Q: The target is bacterial 2-amino-4-hydroxy-6-hydroxymethyldihydropteridine pyrophosphokinase.

Target sequence: MTVIAVSFGSNINRESNIRTSVNEIRARYPQAIFSPVFKSEAVGFKGPYFLNLVATYQSDLGIQDVLSELHRIEDQLGRERSKDEMLSRTIDLDLLLYGEGIFYDQGFDVPRKEILVSAHVLKPLSDILPNMVHPVIGETLGALWDKTPGPKKALLTEAPLTL

Starting minibinder: SDSEEEEKAKLKFKDMIMKRIKKVVEDFDKKAAEQGGASKRAKKRMLGRINLVIGVLRYYGVYTEEDEKYFSKVKKKLSQ

Structure prediction before any mutation:
Amino acid sequence: MTVIAVSFGSNINRESNIRTSVNEIRARYPQAIFSPVFKSEAVGFKGPYFLNLVATYQSDLGIQDVLSELHRIEDQLGRERSKDEMLSRTIDLDLLLYGEGIFYDQGFDVPRKEILVSAHVLKPLSDILPNMVHPVIGETLGALWDKTPGPKKALLTEAPLTL
Amino acid sequence: SDSEEEEKAKLKFKDMIMKRIKKVVEDFDKKAAEQGGASKRAKKRMLGRINLVIGVLRYYGVYTEEDEKYFSKVKKKLSQ
Repeated sequence: MTVIAVSFGSNINRESNIRTSVNEIRARYPQAIFSPVFKSEAVGFKGPYFLNLVATYQSDLGIQDVLSELHRIEDQLGRERSKDEMLSRTIDLDLLLYGEGIFYDQGFDVPRKEILVSAHVLKPLSDILPNMVHPVIGETLGALWDKTPGPKKALLTEAPLTL
Repeated sequence: SDSEEEEKAKLKFKDMIMKRIKKVVEDFDKKAAEQGGASKRAKKRMLGRINLVIGVLRYYGVYTEEDEKYFSKVKKKLSQ
């Protein structure tokens, strides 16, 4: 069994898509722990704000099978998208951590770069795994959040969404 | 000012990351010397760590020529 961390993001039908994707994970992993949901502003373009959260659970699957499972959920929620709306994201499910492993030699972005550059990933992740050590940096996720530059923190507010 | 405080925070974040990655590289080099080299897989994984750190420093706009000099030396050694 391996400790998994996954980020969730949606800015299209975002409450419904977040709930559906959370329920898919919960059905497979009943002991999954979910962070609070956060609101984050779209960066680099004018668009709807995102809802973001992180989940942690244990899996006996290898990293490729975990990724395939996440992609299947994304595809199910994304299939109803018009091809003319190619930039619309109903749900993004991104693998953040796979145990203490580093998988760059196998072509996987795990530990995912966004952990270190995106407050909407690091805050919810550190809320549920504050004592987990980042495999590359060697600092706890809580310590990394404490040292995250303040302006990045200021764009993030907790959403009143109950899962 | 807020701009000065932001820059100080970015440099503190950089200092934490650089301290750790330099320690990791030092330990890697020491172990490789004791064992007569490192495997191809271990070298590739270290390169991935290096590239992650470079990307983060560039994202925050705190990647310097001195950093480039340091990481270029490390990468050259890994390609041996």

All structures and outcomes here come from computation, not from experiment.

The binder's G55, in helix 2, grazes the target's K113. Does G55S sacrifice predicted binding strength?

A: No, predicted strength is preserved. Serine makes a hydrogen bond to K113, while the binder's F13 loses contact with target T148. A bond to a flexible lysine may be worth little. The starting design stays as the parent, the best design so far.

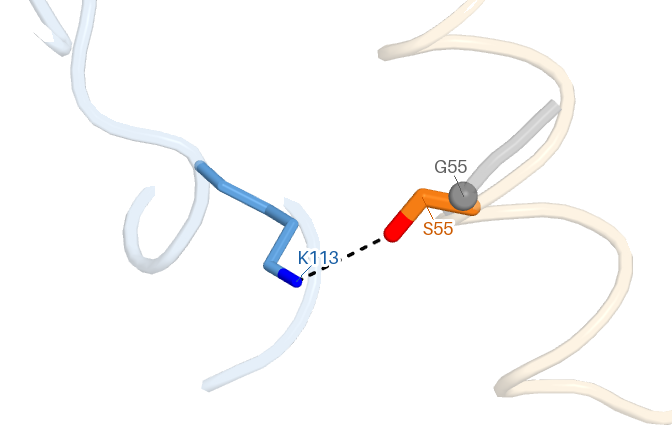
G55S beside target K113, with the old side chain gray, the new one orange and target residues blue. In every panel, a dashed line is a polar contact in that particular model; the text goes by what most predictions agree on, which may be fewer bonds.

Q: The binder's Y59 rests on target V117, while its Y60 touches target P149 and hydrogen-bonds to the backbone of L116. True or false: Y59H with Y60F strengthens predicted binding.

A: True, predicted binding improves. H59 stays against V117 and adds hydrogen bonds to its backbone and to target K152. F60 gives up the L116 bond and lies against V117 and P149. Histidine seems to suit the polar groups here and phenylalanine the nonpolar patch, though neither can be credited alone. This mutant becomes the parent.

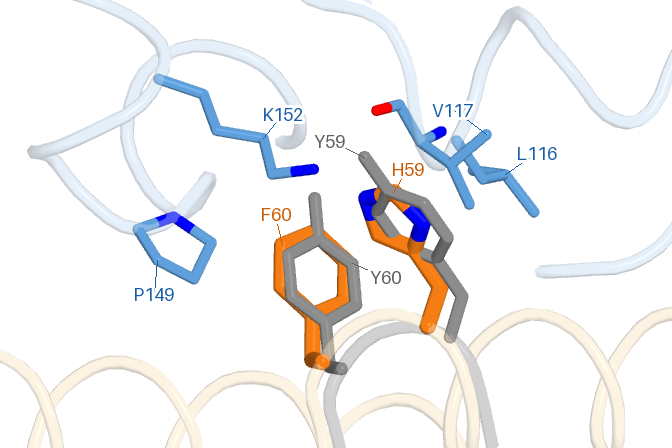
Y59H and Y60F with target L116, V117, P149 and K152.

Q: In binder helix 1, E6 contacts target P151. If E6W were made, would you expect a stronger or weaker binder?

A: Weaker, by prediction. Tryptophan spreads over target P149, P151 and K152, but the binder's H59 loses its bond to the V117 backbone. The bulky ring may nudge the neighboring interface out of place, and it is not kept.

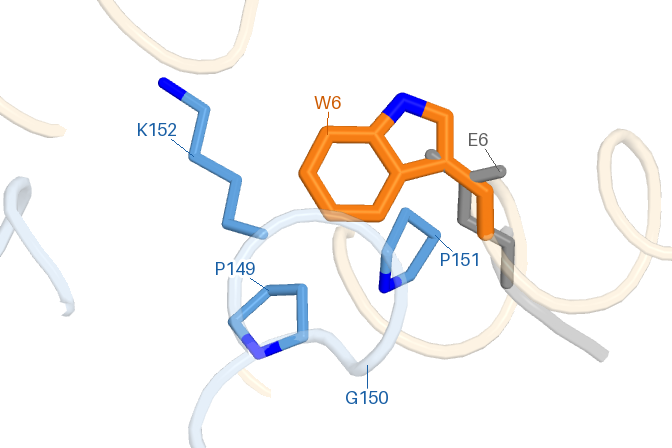
E6W near target P149, G150, P151 and K152.

Q: The binder's K10 and F60 both lean on target P149, and F60 also on V117. Does K10R with F60L sacrifice modelled strength?

A: Yes, modelled strength is sacrificed. R10 only skims P149, and L60 leaves both partners, just brushing target K152. A new bond from binder K44 to the backbone of target D105 does not make up for it. Lost ring packing is a plausible cause, although arginine may contribute.

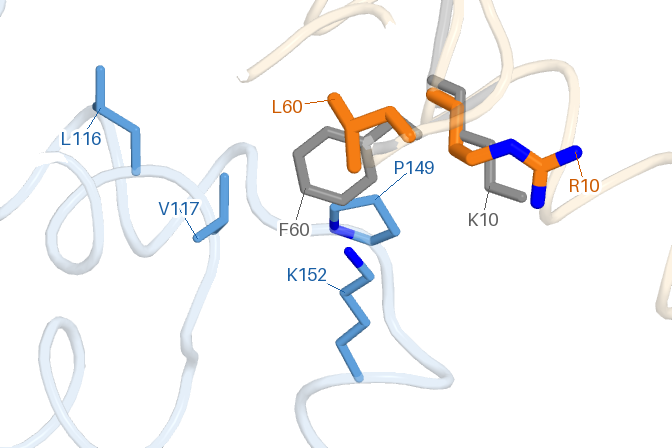
K10R and F60L with target L116, V117, P149 and K152.

Q: The binder's A9 touches target P149, and its R41 forms a salt bridge with target D105. True or false: A9S with R41A strengthens computed binding.

A: False; computed binding is essentially unchanged, so the parent stays. Serine keeps the P149 contact, while A41 hardly reaches D105. That salt bridge appears dispensable, perhaps because the binder's R45 also pairs with D105.

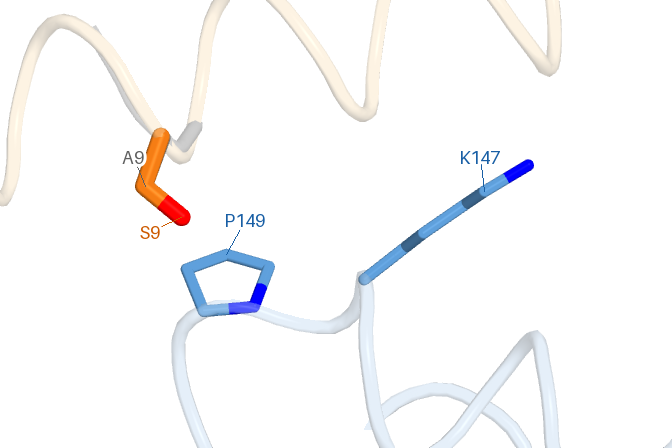
A9S beside target K147 and P149.

Q: The binder's R41 bridges to target D105, and its V56 sits against target L116 and V117. With R41H and V56I, would you predict a stronger or weaker binder?

A: Neither; the prediction is comparable to before. H41 hydrogen-bonds to D105. I56 retains L116 but not V117, and the binder's L52 loses L116. The larger side chain seems to rearrange the packing without improving it, and neither replacement is kept.

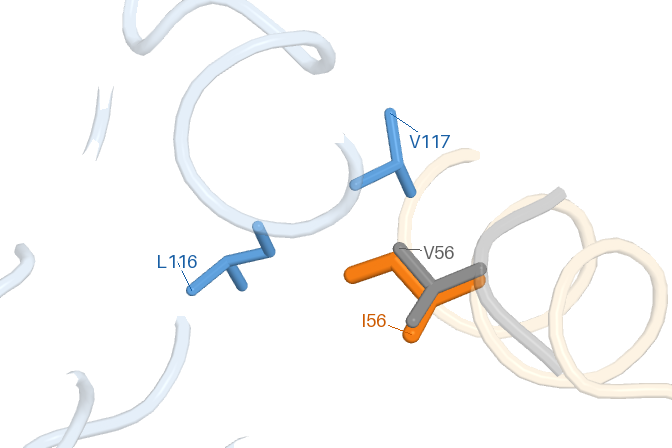
V56I with target L116 and V117.

Q: The binder's R20 lies on target I137, and its L52 nestles among target K113, L116 and V136. Does R20Q with L52A sacrifice predicted strength?

A: Yes, and the predicted loss is large. Q20 hydrogen-bonds to target E139, but A52 makes only glancing contact with target Y104, K113 and V136, and the R41 salt bridge disappears. Removing leucine probably leaves a hydrophobic hollow unfilled, though this mutant cannot separate the two replacements.

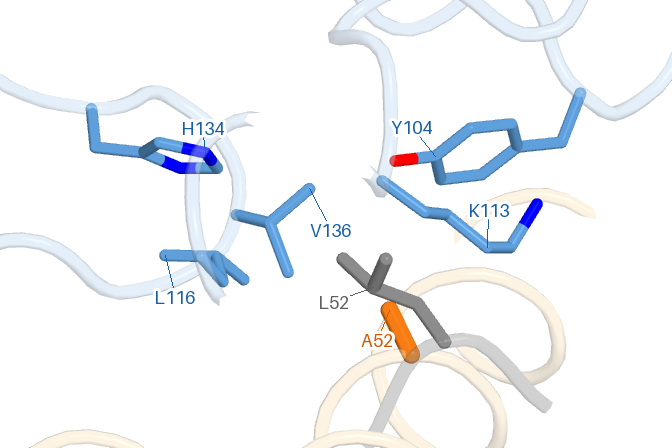
L52A among target Y104, K113, L116, H134 and V136.

Q: The binder's I17 touches target I137, while its R45 lies along target I102 and forms a salt bridge with D105. True or false: I17W with R45I strengthens modelled binding.

A: False; modelled binding gets far weaker. The mutant cannot be placed reliably on the target, so there are no contacts to interpret. Crowding by tryptophan or the loss of arginine's reach and charge could be responsible.

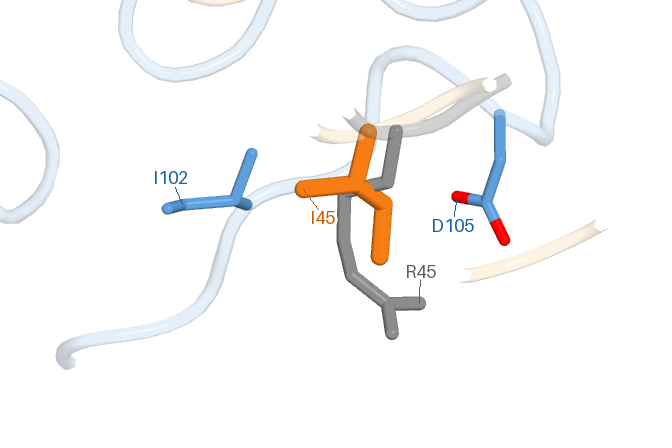
R45I with target I102 and D105.

Q: The binder's M16 lies against target E139, L144 and K147. If M16K were made, would you expect a stronger or weaker binder?

A: Much weaker, in the prediction. K16 retains only K147, bringing two positive charges close together, and some contacts from binder A9, F13 and L52 also drop away. Repulsion and the loss of methionine's nonpolar packing are the likely reasons.

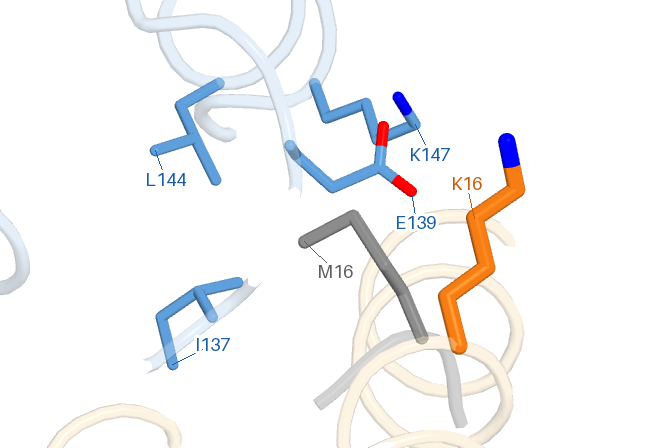
M16K near target I137, E139, L144 and K147.

Q: The binder's A9 meets target P149, and its H59 hydrogen-bonds to target K152 and the V117 backbone. Does A9Q with H59W sacrifice computed strength?

A: No, computed strength is preserved. W59 still covers V117 but makes neither bond, while Q9 keeps P149 and bonds to the backbone of target G150. Gain and loss may cancel, or both may be minor. The parent is unchanged.

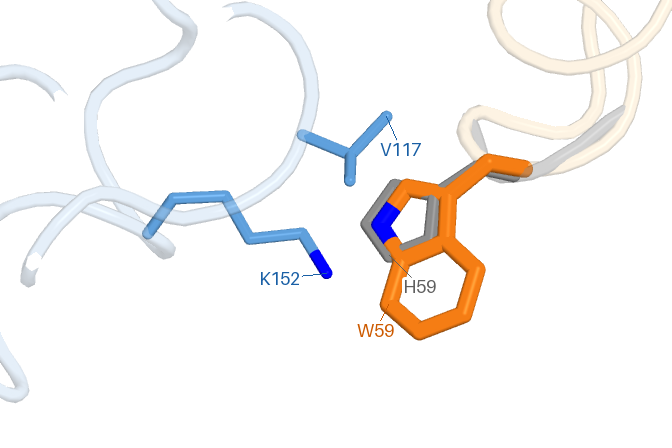
H59W beside target V117 and K152.

Q: The parent's A9 contacts target P149, and its M16 contacts target E139, L144 and K147. True or false: A9P with M16L strengthens predicted binding.

A: False; predicted binding gets weaker. P9 still meets P149, and L16 keeps E139 and K147 but misses L144. Proline tends to disrupt helices, and branched leucine may fit less well than methionine. Either could account for the decline.

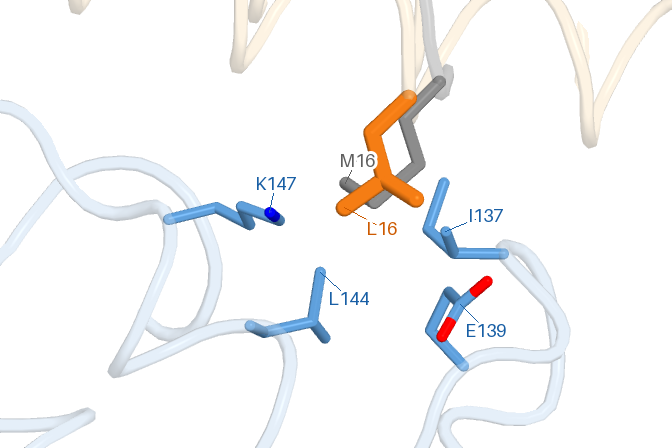
M16L near target I137, E139, L144 and K147.

Q: The binder's R45 rests on target I102 and pairs with D105. If R45Y were made alone, would you predict a stronger or weaker binder?

A: Far weaker, as modelled. Tyrosine holds on to I102 but loses D105, and the binder's H59 loses its backbone bond. A new salt bridge from binder R20 to target E139 does not compensate. A long, flexible, positive side chain probably fits beside D105 better than a rigid ring.

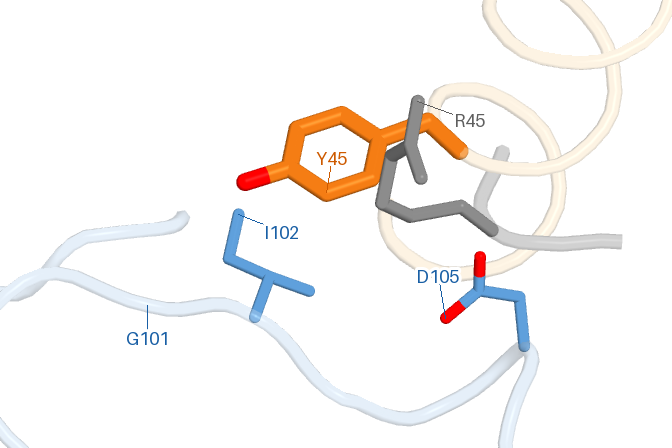
R45Y with target G101, I102 and D105.

Q: The binder's F13 lies over target K147, T148 and P149, and its R20 touches target I137. Does F13S with R20K sacrifice modelled strength?

A: Yes, modelled strength drops sharply, and no trustworthy complex emerges. Lysine keeps arginine's charge, whereas serine removes a broad nonpolar surface, so losing the ring is the likelier cause, though that remains an inference.

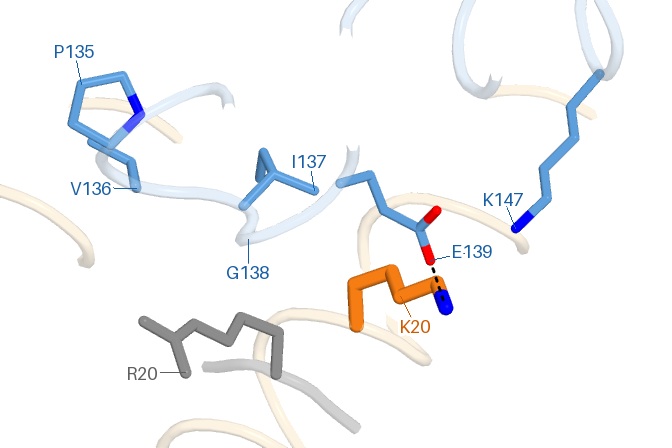
R20K with target P135, V136, I137, G138, E139 and K147.

Q: The binder's F60 covers target V117 and P149. True or false: F60M strengthens predicted binding.

A: False; predicted binding gets weaker. Methionine leaves both residues and merely grazes target K152, as leucine does. Nearby, binder K10 loses P149 and H59 loses its backbone bond. This single replacement suggests that the patch needs an aromatic ring's shape as well as hydrophobicity.

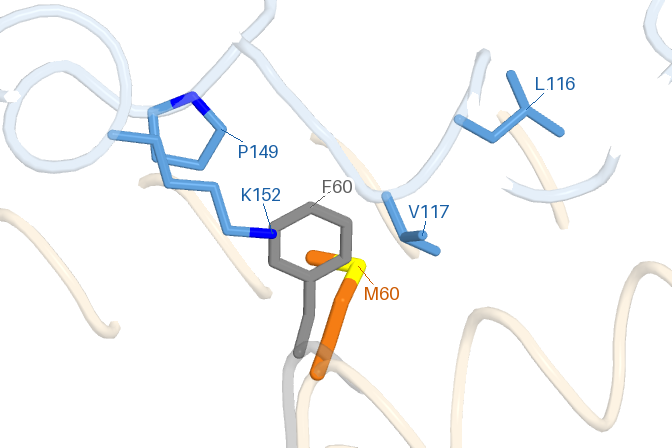
F60M with target L116, V117, P149 and K152.

Q: The binder's R49, in helix 2, lies across target I102 and V136. If R49E were made, would you expect a stronger or weaker binder?

A: Stronger, as computed. E49 keeps both contacts and adds target Y104. Binder R20 gains a hydrogen bond to the V136 backbone, while R45 still touches D105 but loses the salt bridge, so that bridge alone seems not to explain arginine's value there. The shorter glutamate may let the helices settle more favorably; the contacts show no clear role for its charge. This mutant becomes the parent.

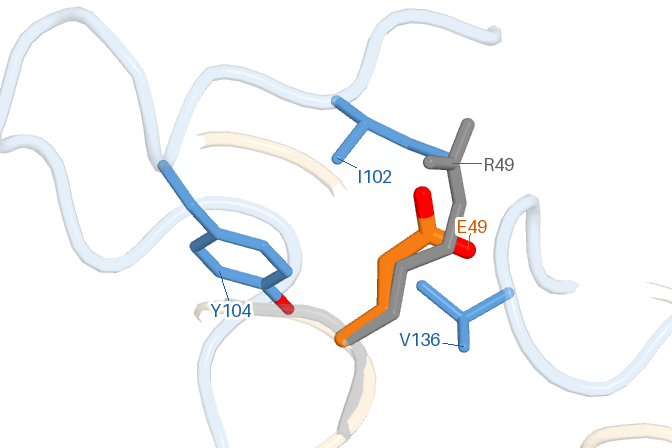
R49E against target I102, Y104 and V136.

Q: In this parent, E6 touches target G150 and P151, and L52 sits among target K113, L116 and V136. Does E6F with L52Y sacrifice predicted strength?

A: Yes, the predicted loss is severe, with no dependable bound arrangement. Tyrosine may be too large for leucine's space, but E6W suggests that a ring at position 6 can also be unfavorable, so the cause remains open.

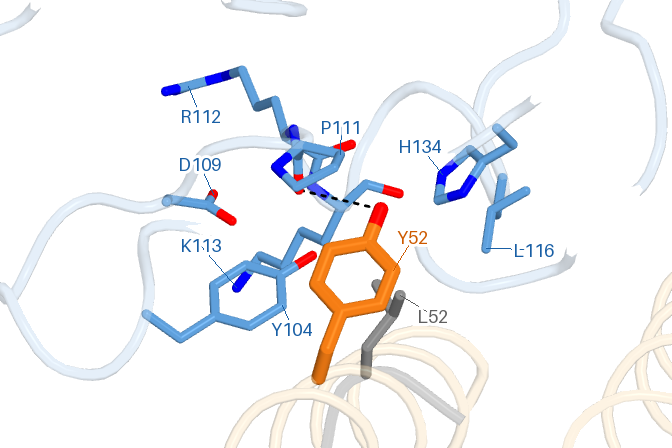
L52Y among target Y104, D109, P111, R112, K113, L116 and H134.

Q: The binder's F13 spans target K147, T148 and P149, while its F60 meets target V117 and P149. True or false: F13M with F60Q strengthens computed binding.

A: False; computed binding gets far weaker, and the mutant's placement is too uncertain to reveal contacts. Both rings around P149 are gone, which probably dismantles a shared nonpolar cluster, though each replacement's share is unknown.

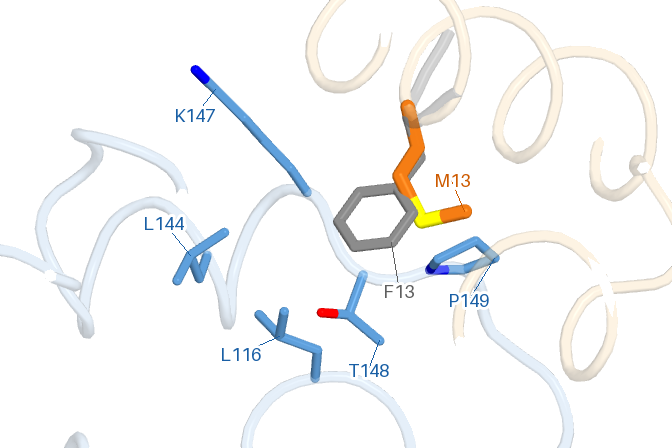
F13M, laid onto the parent's pose, with target L116, L144, K147, T148 and P149.

Q: Which design is best overall?

A: The one carrying R49E, Y59H and Y60F. It is predicted to bind far better than the starting design, and its interface is modelled with confidence.

Final minibinder: SDSEEEEKAKLKFKDMIMKRIKKVVEDFDKKAAEQGGASKRAKKRMLGEINLVIGVLRHFGVYTEEDEKYFSKVKKKLSQ

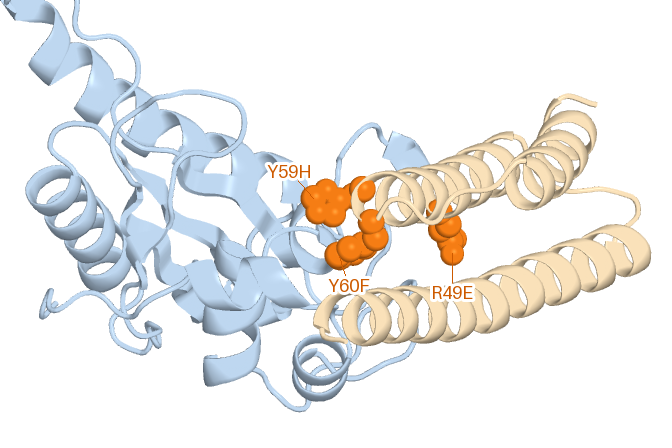
The whole final complex, with the target pale blue, the binder pale orange and the changed side chains E49, H59 and F60 as orange spheres.

Q: What does this target want from a binder?

A: The predictions favor two helices presenting a closely fitted nonpolar face. Phenylalanines at binder positions 13 and 60 flank target P149, leucine at 52 fits among target K113, L116 and V136, and methionine at 16 lies beside target K147. Binder I17 and V56 extend that face to target I137, L116 and V117. The evidence for 13 and 52 comes only from paired replacements.

Around these, the predictions favor arginine at binder position 45 beside target D105, glutamate over arginine at 49, and a ring such as histidine at 59 against target V117. Binder positions 9, 41 and 55 appear more forgiving.

They argue against lysine at 16, tyrosine at 45, tryptophan at 6 and losing the ring at 60, and less directly against removing the ring at 13 or resizing 52. An extra hydrogen bond or salt bridge does not by itself promise better predicted binding.